Redesigning a minibinder for a MerR family regulator

The target was a MerR family transcriptional regulator from Lachnospiraceae, or possibly one domain of it.

Target sequence: MDLMKITEVTEKFGISSRTRRYYEQVGLLQCERPSFEKYRFYDSENISRLKQIIVLRKMQIPIKDILRIYESQDMEILVQSFVRRIEEIALSGFGKR

Starting binder: DEISRLFMEGLDQIRDLYLAMVATIEEKGLGDEETAALAKETIRKIYDVQRDYLEAVARLLAQ

The predicted pose of the binder on its target:
Amino acid sequence: MDLMKITEVTEKFGISSRTRRYYEQVGLLQCERPSFEKYRFYDSENISRLKQIIVLRKMQIPIKDILRIYESQDMEILVQSFVRRIEEIALSGFGKR
Amino acid sequence: DEISRLFMEGLDQIRDLYLAMVATIEEKGLGDEETAALAKETIRKIYDVQRDYLEAVARLLAQ
């Protein structure tokens, strides 16, 4: 089982501690604290999810849509989240937001 | 499970379609009309991914 300390995560992926904590608060990430450890860690599943979240955020997909996608695992929600974003681009021109 | 795996595959495909669209707009400097046309094409492909997902799920449930 590969565990990574939360302090290593912020440095490696270039996200702020505030951003990381926000992702935890909304339920996108979950850390672990093994019984005899004082430090918190992310497992490989959460690291993989973080990598994907970072990409989705760079695409300007709203966090609330990302959360709904992962929580529901509903293809309709997934499709409509991206369709809505694409329609916004078509109406406003790329990068105008 | 396998349905969750199929869902994540669909997410990856839709993400890649979105990224390809954005890259084309930026690299070629598409105008509004060309951007709208590309957006419609991309949306159509996304609905194709949805259809493929639903068909794959249906095949799994028929087993």

Every structure and outcome here is a model's prediction, and none was measured in a lab.

The starting binder served as the template, the design to which edits were made and against which they were judged. The first design carried F7->W and Y47->R. On the binder's first helix, F7 lay against target I69, Q73, D74, M75 and L78. On its second helix, Y47 touched target V79 and V83 and hydrogen bonded to Q80. Predicted affinity stayed about level, and the template was kept. W7 covered nearly the same patch, while R47 gave up V83 and Q80 for a salt bridge with target E76, perhaps a fair trade.

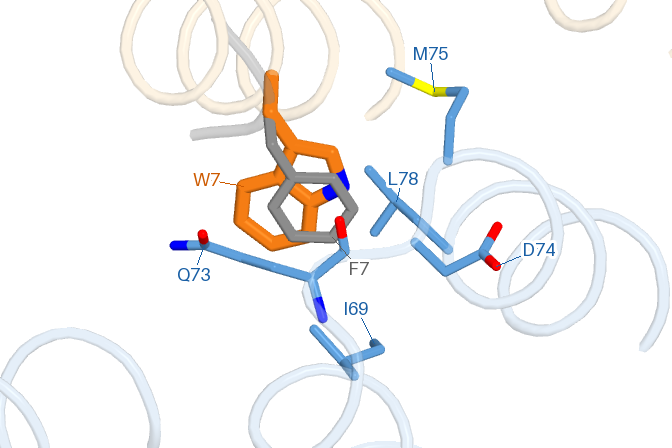
F7->W beside target I69, Q73, D74, M75 and L78, with the old side chain in gray, the new one in orange and target residues in blue. Only one of the repeated predictions is pictured each time, with dashes for its possible hydrogen bonds; the description keeps to bonds found in a majority of the models.

Next came R15->L and Y18->R, both on the first helix. R15 had touched only target V55, whereas Y18 lay across M59, F82, R85, I86 and I89 and hydrogen bonded to the M59 backbone. The design scored about even with the template and was set aside. L15 reached target Q52, V55, L56, M59 and F82, but R18 lost the hydrogen bond along with R85 and I89. Better hydrophobic contact at one position may have offset a loss at the other.

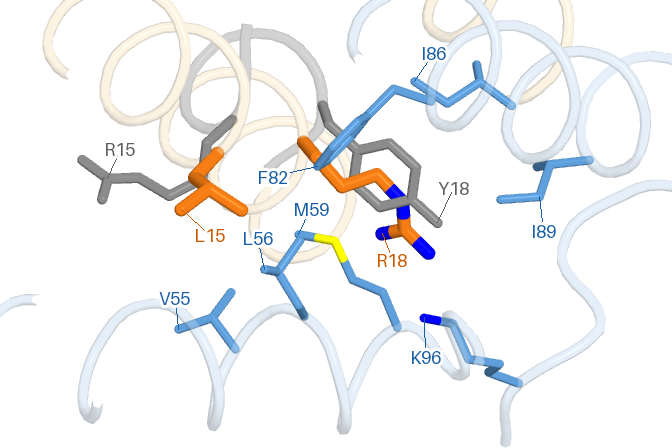
R15->L and Y18->R with target V55, L56, M59, F82, I86 and I89.

Another design paired L11->I with Q50->R. Binder L11 sat against target Q52, L78 and F82, and Q50, on the second helix, against M75 and V79. The model saw little difference, so neither edit was kept. I11 exchanged target F82 for Y70, and R50 added a salt bridge with E76. For a second time, pairing with that glutamate came with no net benefit, possibly because water competes well for exposed charges.

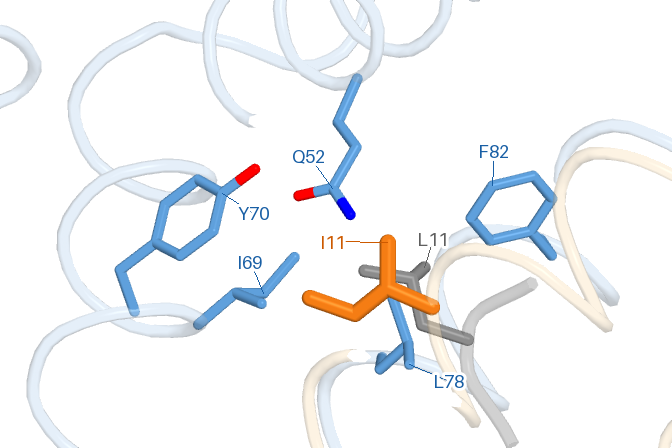
L11->I among target Q52, I69, Y70, L78 and F82.

E26->N and T42->V followed. Binder E26, on the first helix, had no consistent contact with the target, and T42, on the second, only grazed target I86. Predicted affinity fell, and the template stood. V42 settled against I86, while N26 remained out of contact. These contacts do not explain the decline.

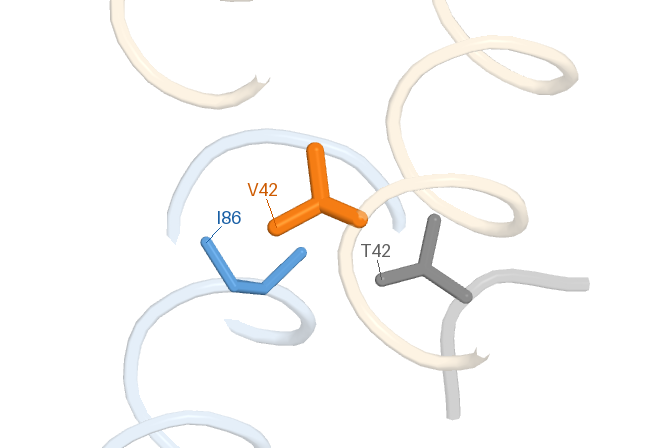
T42->V next to target I86.

Two second-helix edits, A39->Y and Y53->I, were then tried together. A39 brushed target I86 and A90, and Y53 rested on target M75. By the model, this design was far less likely to bind, and it was dropped. It could not be placed on the target with confidence. A tyrosine may have been too large for the space the alanine occupied, or isoleucine may have been a poor substitute for the ring over M75.

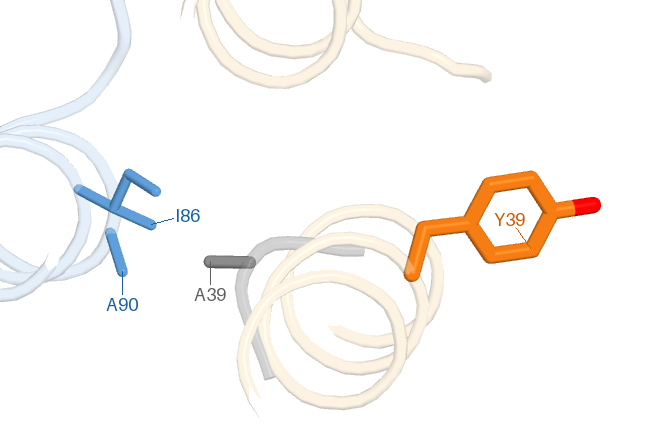
A39->Y near target I86 and A90, with the variant laid onto the template's pose.

On the first helix, M8->P was combined with V22->I. M8 touched target Y70, while V22 had no regular partner. The result scored far below the template, which stayed in place. The model found no reliable binding arrangement. Proline is the natural suspect, since it lacks the backbone NH that a helix needs for hydrogen bonding, though it was not tested alone.

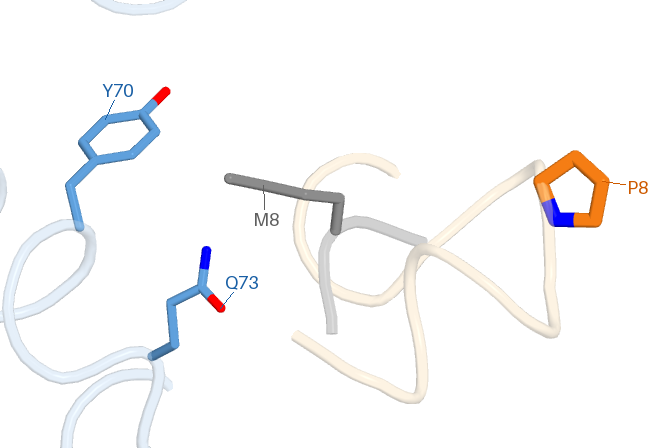
M8->P near target Y70 and Q73, with the variant laid onto the template's pose.

The same helix then received G10->S and V22->L. G10 was only just in contact with target M75, and V22 again started without a partner. Predicted affinity hardly moved, and the edits were left behind. S10 made firmer contact with M75, and L22 skimmed target I89. Both additions were probably too small to matter.

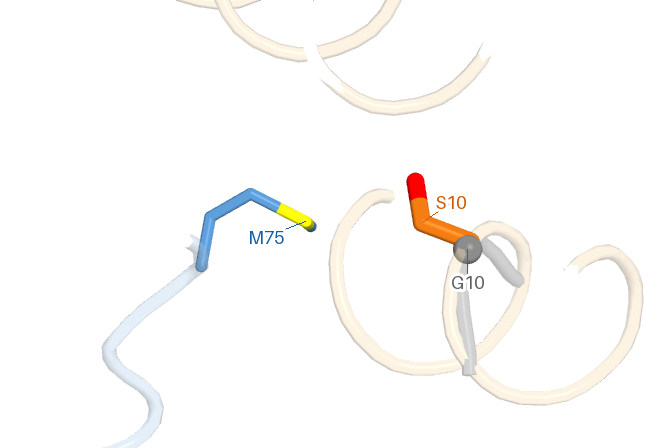
G10->S beside target M75.

L11->E and D12->N altered two neighbors. L11 touched target Q52, L78 and F82, and D12 hydrogen bonded to Q52. This design was predicted to bind much more weakly and was discarded. The binder adopted a different pose, with E11 against target M75 and close to the like charge of D74, and N12 lost the hydrogen bond. Burying a carboxylate beside leucine and phenylalanine is costly, which may have driven the move, but the lost bond could also have contributed.

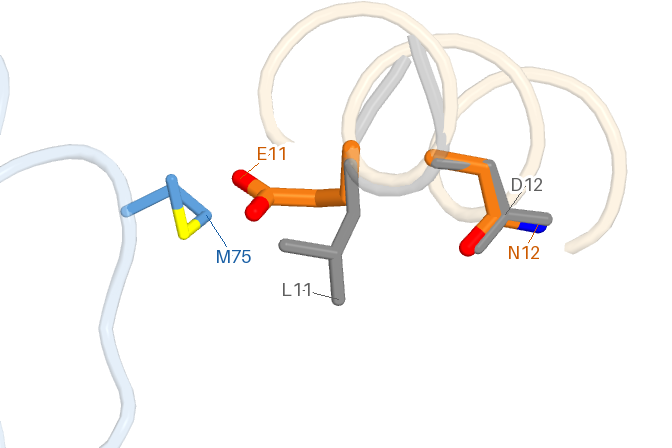
L11->E and D12->N with target M75, the old binder laid onto the new pose.

The next pair was S4->L and A39->G. Near the start of the binder, S4 hydrogen bonded to Q73 in a target loop, while A39 lightly touched target I86 and A90. Predicted affinity dropped sharply, leaving the template unchanged. No trustworthy pose emerged. Leucine cannot make serine's side-chain hydrogen bond, and glycine tends to loosen a helix, so either edit could have been responsible.

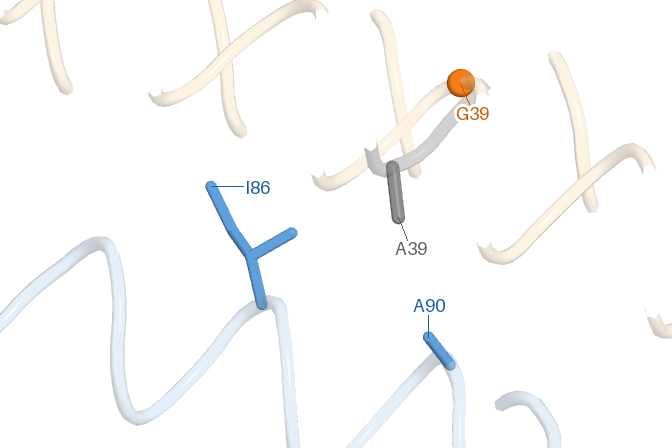
A39->G near target I86 and A90, with the variant laid onto the template's pose.

R15->I and L54->Y put one edit on each helix. R15 touched target V55 alone, and L54 had no lasting contact. The design scored above the template and replaced it. I15 nestled against target Q52, V55, L56 and F82, and Y54 reached M75. Like leucine before it, isoleucine seemed to suit the largely hydrophobic patch at position 15, and this time Y18 was still present. The new ring at 54 may share the credit.

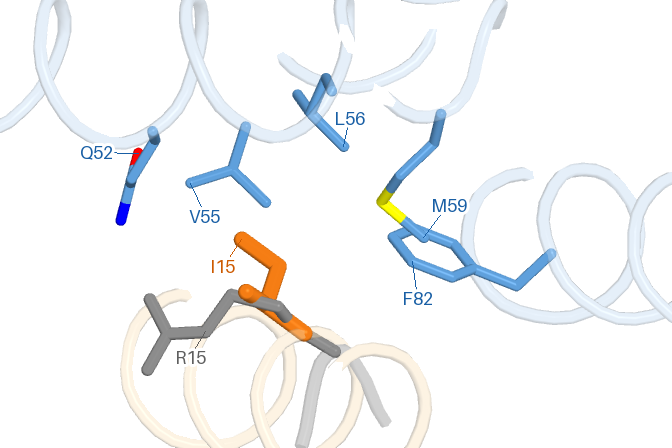
R15->I among target Q52, V55, L56, M59 and F82.

With I15 and Y54 in place, M8->F and I14->D were tested. M8 had lain against target Y70, and I14 against L78 and F82. The model judged binding far less likely, and both edits were rejected. It offered no dependable pose. Aspartate would have put a charge against two hydrophobic side chains, a plausible cause, although the bulkier residue at 8 cannot be cleared.

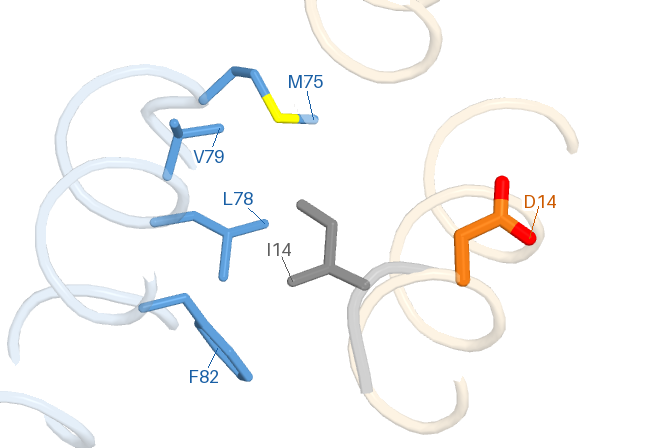
I14->D facing target M75, L78, V79 and F82, with the variant laid onto the template's pose.

Y18->M came with I46->M. In this template, Y18 touched target M59, F82, I86 and I89, and I46, on the second helix, touched V79. Predicted affinity was essentially unchanged, so the template was retained. M18 held only M59 and F82, while M46 added F82, which binder L11 no longer touched. The hydrophobic contact appeared to have been redistributed without any overall gain.

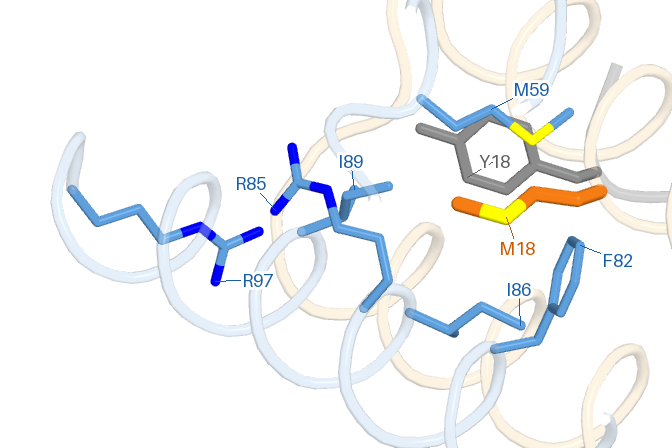
Y18->M with target M59, F82, R85, I86 and I89.

F7->W returned, now with Q50->E. F7 lay against target I69, Q73, D74, M75 and L78, and Q50 against M75 and V79. Predicted affinity rose, and this became the template. W7 lost D74 but added target Y70 and a hydrogen bond to the Q73 backbone, both absent in the earlier tryptophan design. E50 kept the glutamine's partners. Elsewhere, binder V22 met target F94 and binder A36 met A90. The indole, with its broad face and NH donor, may have helped, but its first appearance had brought no gain, so the benefit may depend on the accompanying residues.

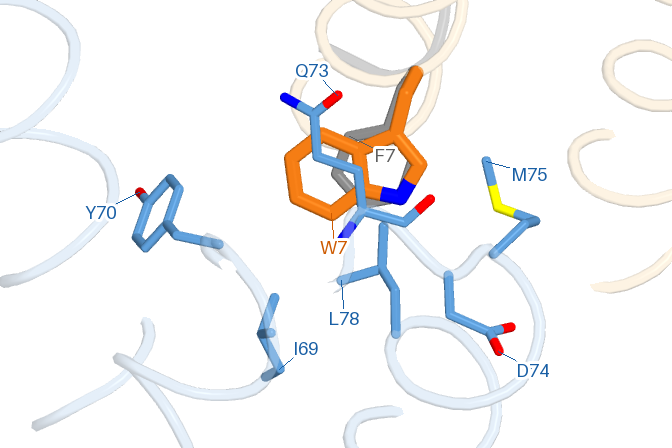
F7->W with target I69, Y70, Q73, D74, M75 and L78.

Farther along the first helix came V22->P and I25->L. Both original residues now touched F94 in a target loop. This design was predicted to bind more weakly and was not carried forward. P22 lost touch with the target, L25 only grazed I89, and binder A36 and A39 parted from target A90. Proline may have bent the helix and disturbed this end of the interface, though the leucine's different shape could also have mattered.

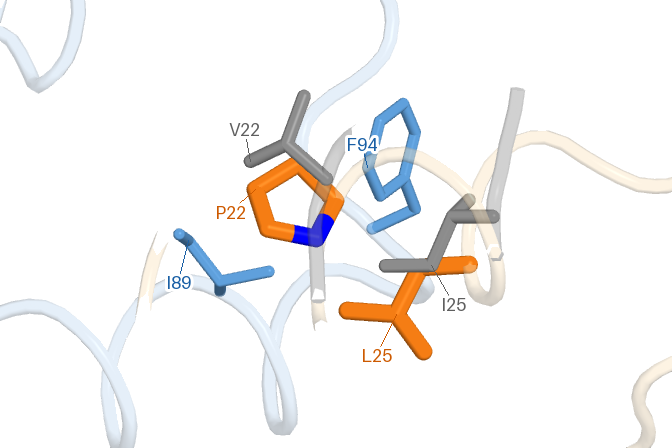
V22->P and I25->L near target I89 and F94.

W7->Q was paired with M8->Y. W7 covered target I69, Y70, Q73, M75 and L78 and bonded to the Q73 backbone, while M8 made only slight contact with R49, Q52, Y70 and Q73. Predicted affinity decreased steeply, and the template held. Q7 touched Q73 and hydrogen bonded to the I69 backbone, and Y8 leaned on target S48 and Q52. Binder Y53 and Y54 gained hydrogen bonds, but D12 lost its bond to Q52, and the contacts with target A90 disappeared. The new polar contacts probably could not make up for the large ring's burial. This was also the third replacement of M8 to accompany a steep fall, always alongside another edit.

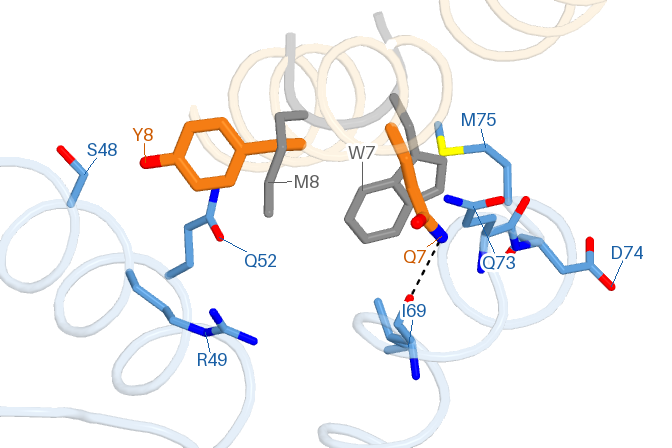
W7->Q and M8->Y with target S48, R49, Q52, I69, Q73, D74 and M75.

L11->F and I14->F changed positions about a helical turn apart. L11 touched target Q52, Y70 and L78, and I14 touched L78 and F82. The design was predicted to bind more tightly and took over as the template. F11 kept the leucine's partners and added target L56, I69 and F82. F14 extended to M75 and V79, while binder E50 let go of M75. The rings likely filled this hydrophobic surface more completely, which fits the steep falls seen when either position was made acidic. How the gain divides between them is unknown.

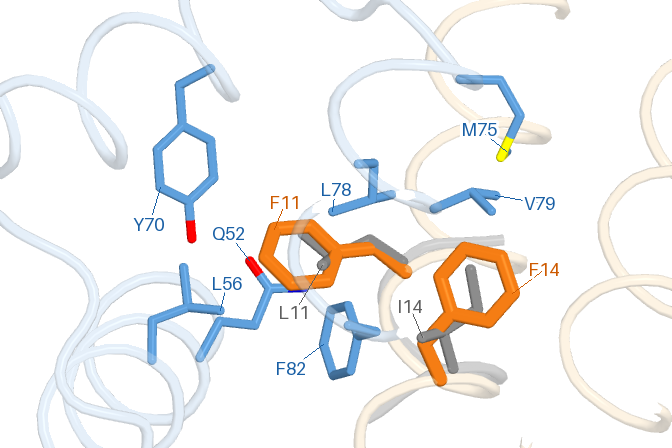
L11->F and I14->F among target Q52, L56, Y70, M75, L78, V79 and F82.

That design was the best overall. It carried F7->W, L11->F, I14->F, R15->I, Q50->E and L54->Y, scored far above the starting binder, and had a confidently predicted interface.

Final binder: DEISRLWMEGFDQFIDLYLAMVATIEEKGLGDEETAALAKETIRKIYDVERDYYEAVARLLAQ

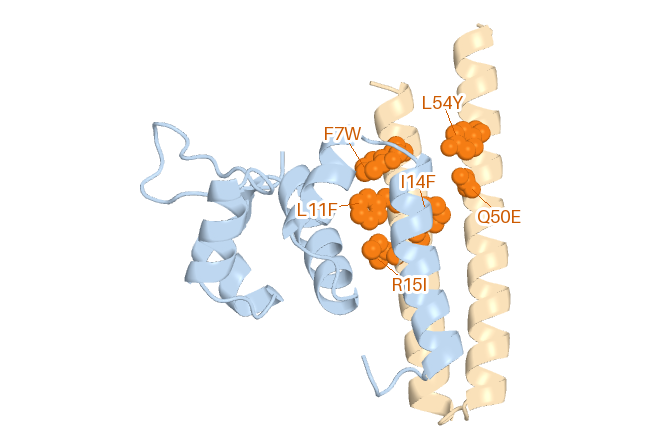
The final complex, with the target in pale blue, the binder in pale orange and side chains that differ from the start as orange spheres.

For this target, the predictions favor large hydrophobic side chains along the binder's first helix. That means aromatic rings at 7, 11 and 14, covering target I69, Y70, M75, L78 and F82, and a branched aliphatic residue at 15, beside V55. Y18 covers target M59 and I86, although designs with arginine or methionine there held level. Binder V22 and I25 reach target F94. On the second helix, A36 and A39 sit against target A90, I43, I46 and Y47 cover V79, V83 and I86 between them, and Y53 and Y54 rest on M75. The favored design also keeps the hydrogen bonds from binder S4 to target Q73 and from binder D12 to target Q52.

The predictions argue against acidic residues at 11 or 14, trading the ring at 7 for glutamine, and prolines in the first helix. They also suggest leaving M8 and A39 alone, and showed no net reward for salt bridges to target E76. Since every edit was tested with a partner, each of these preferences remains an inference.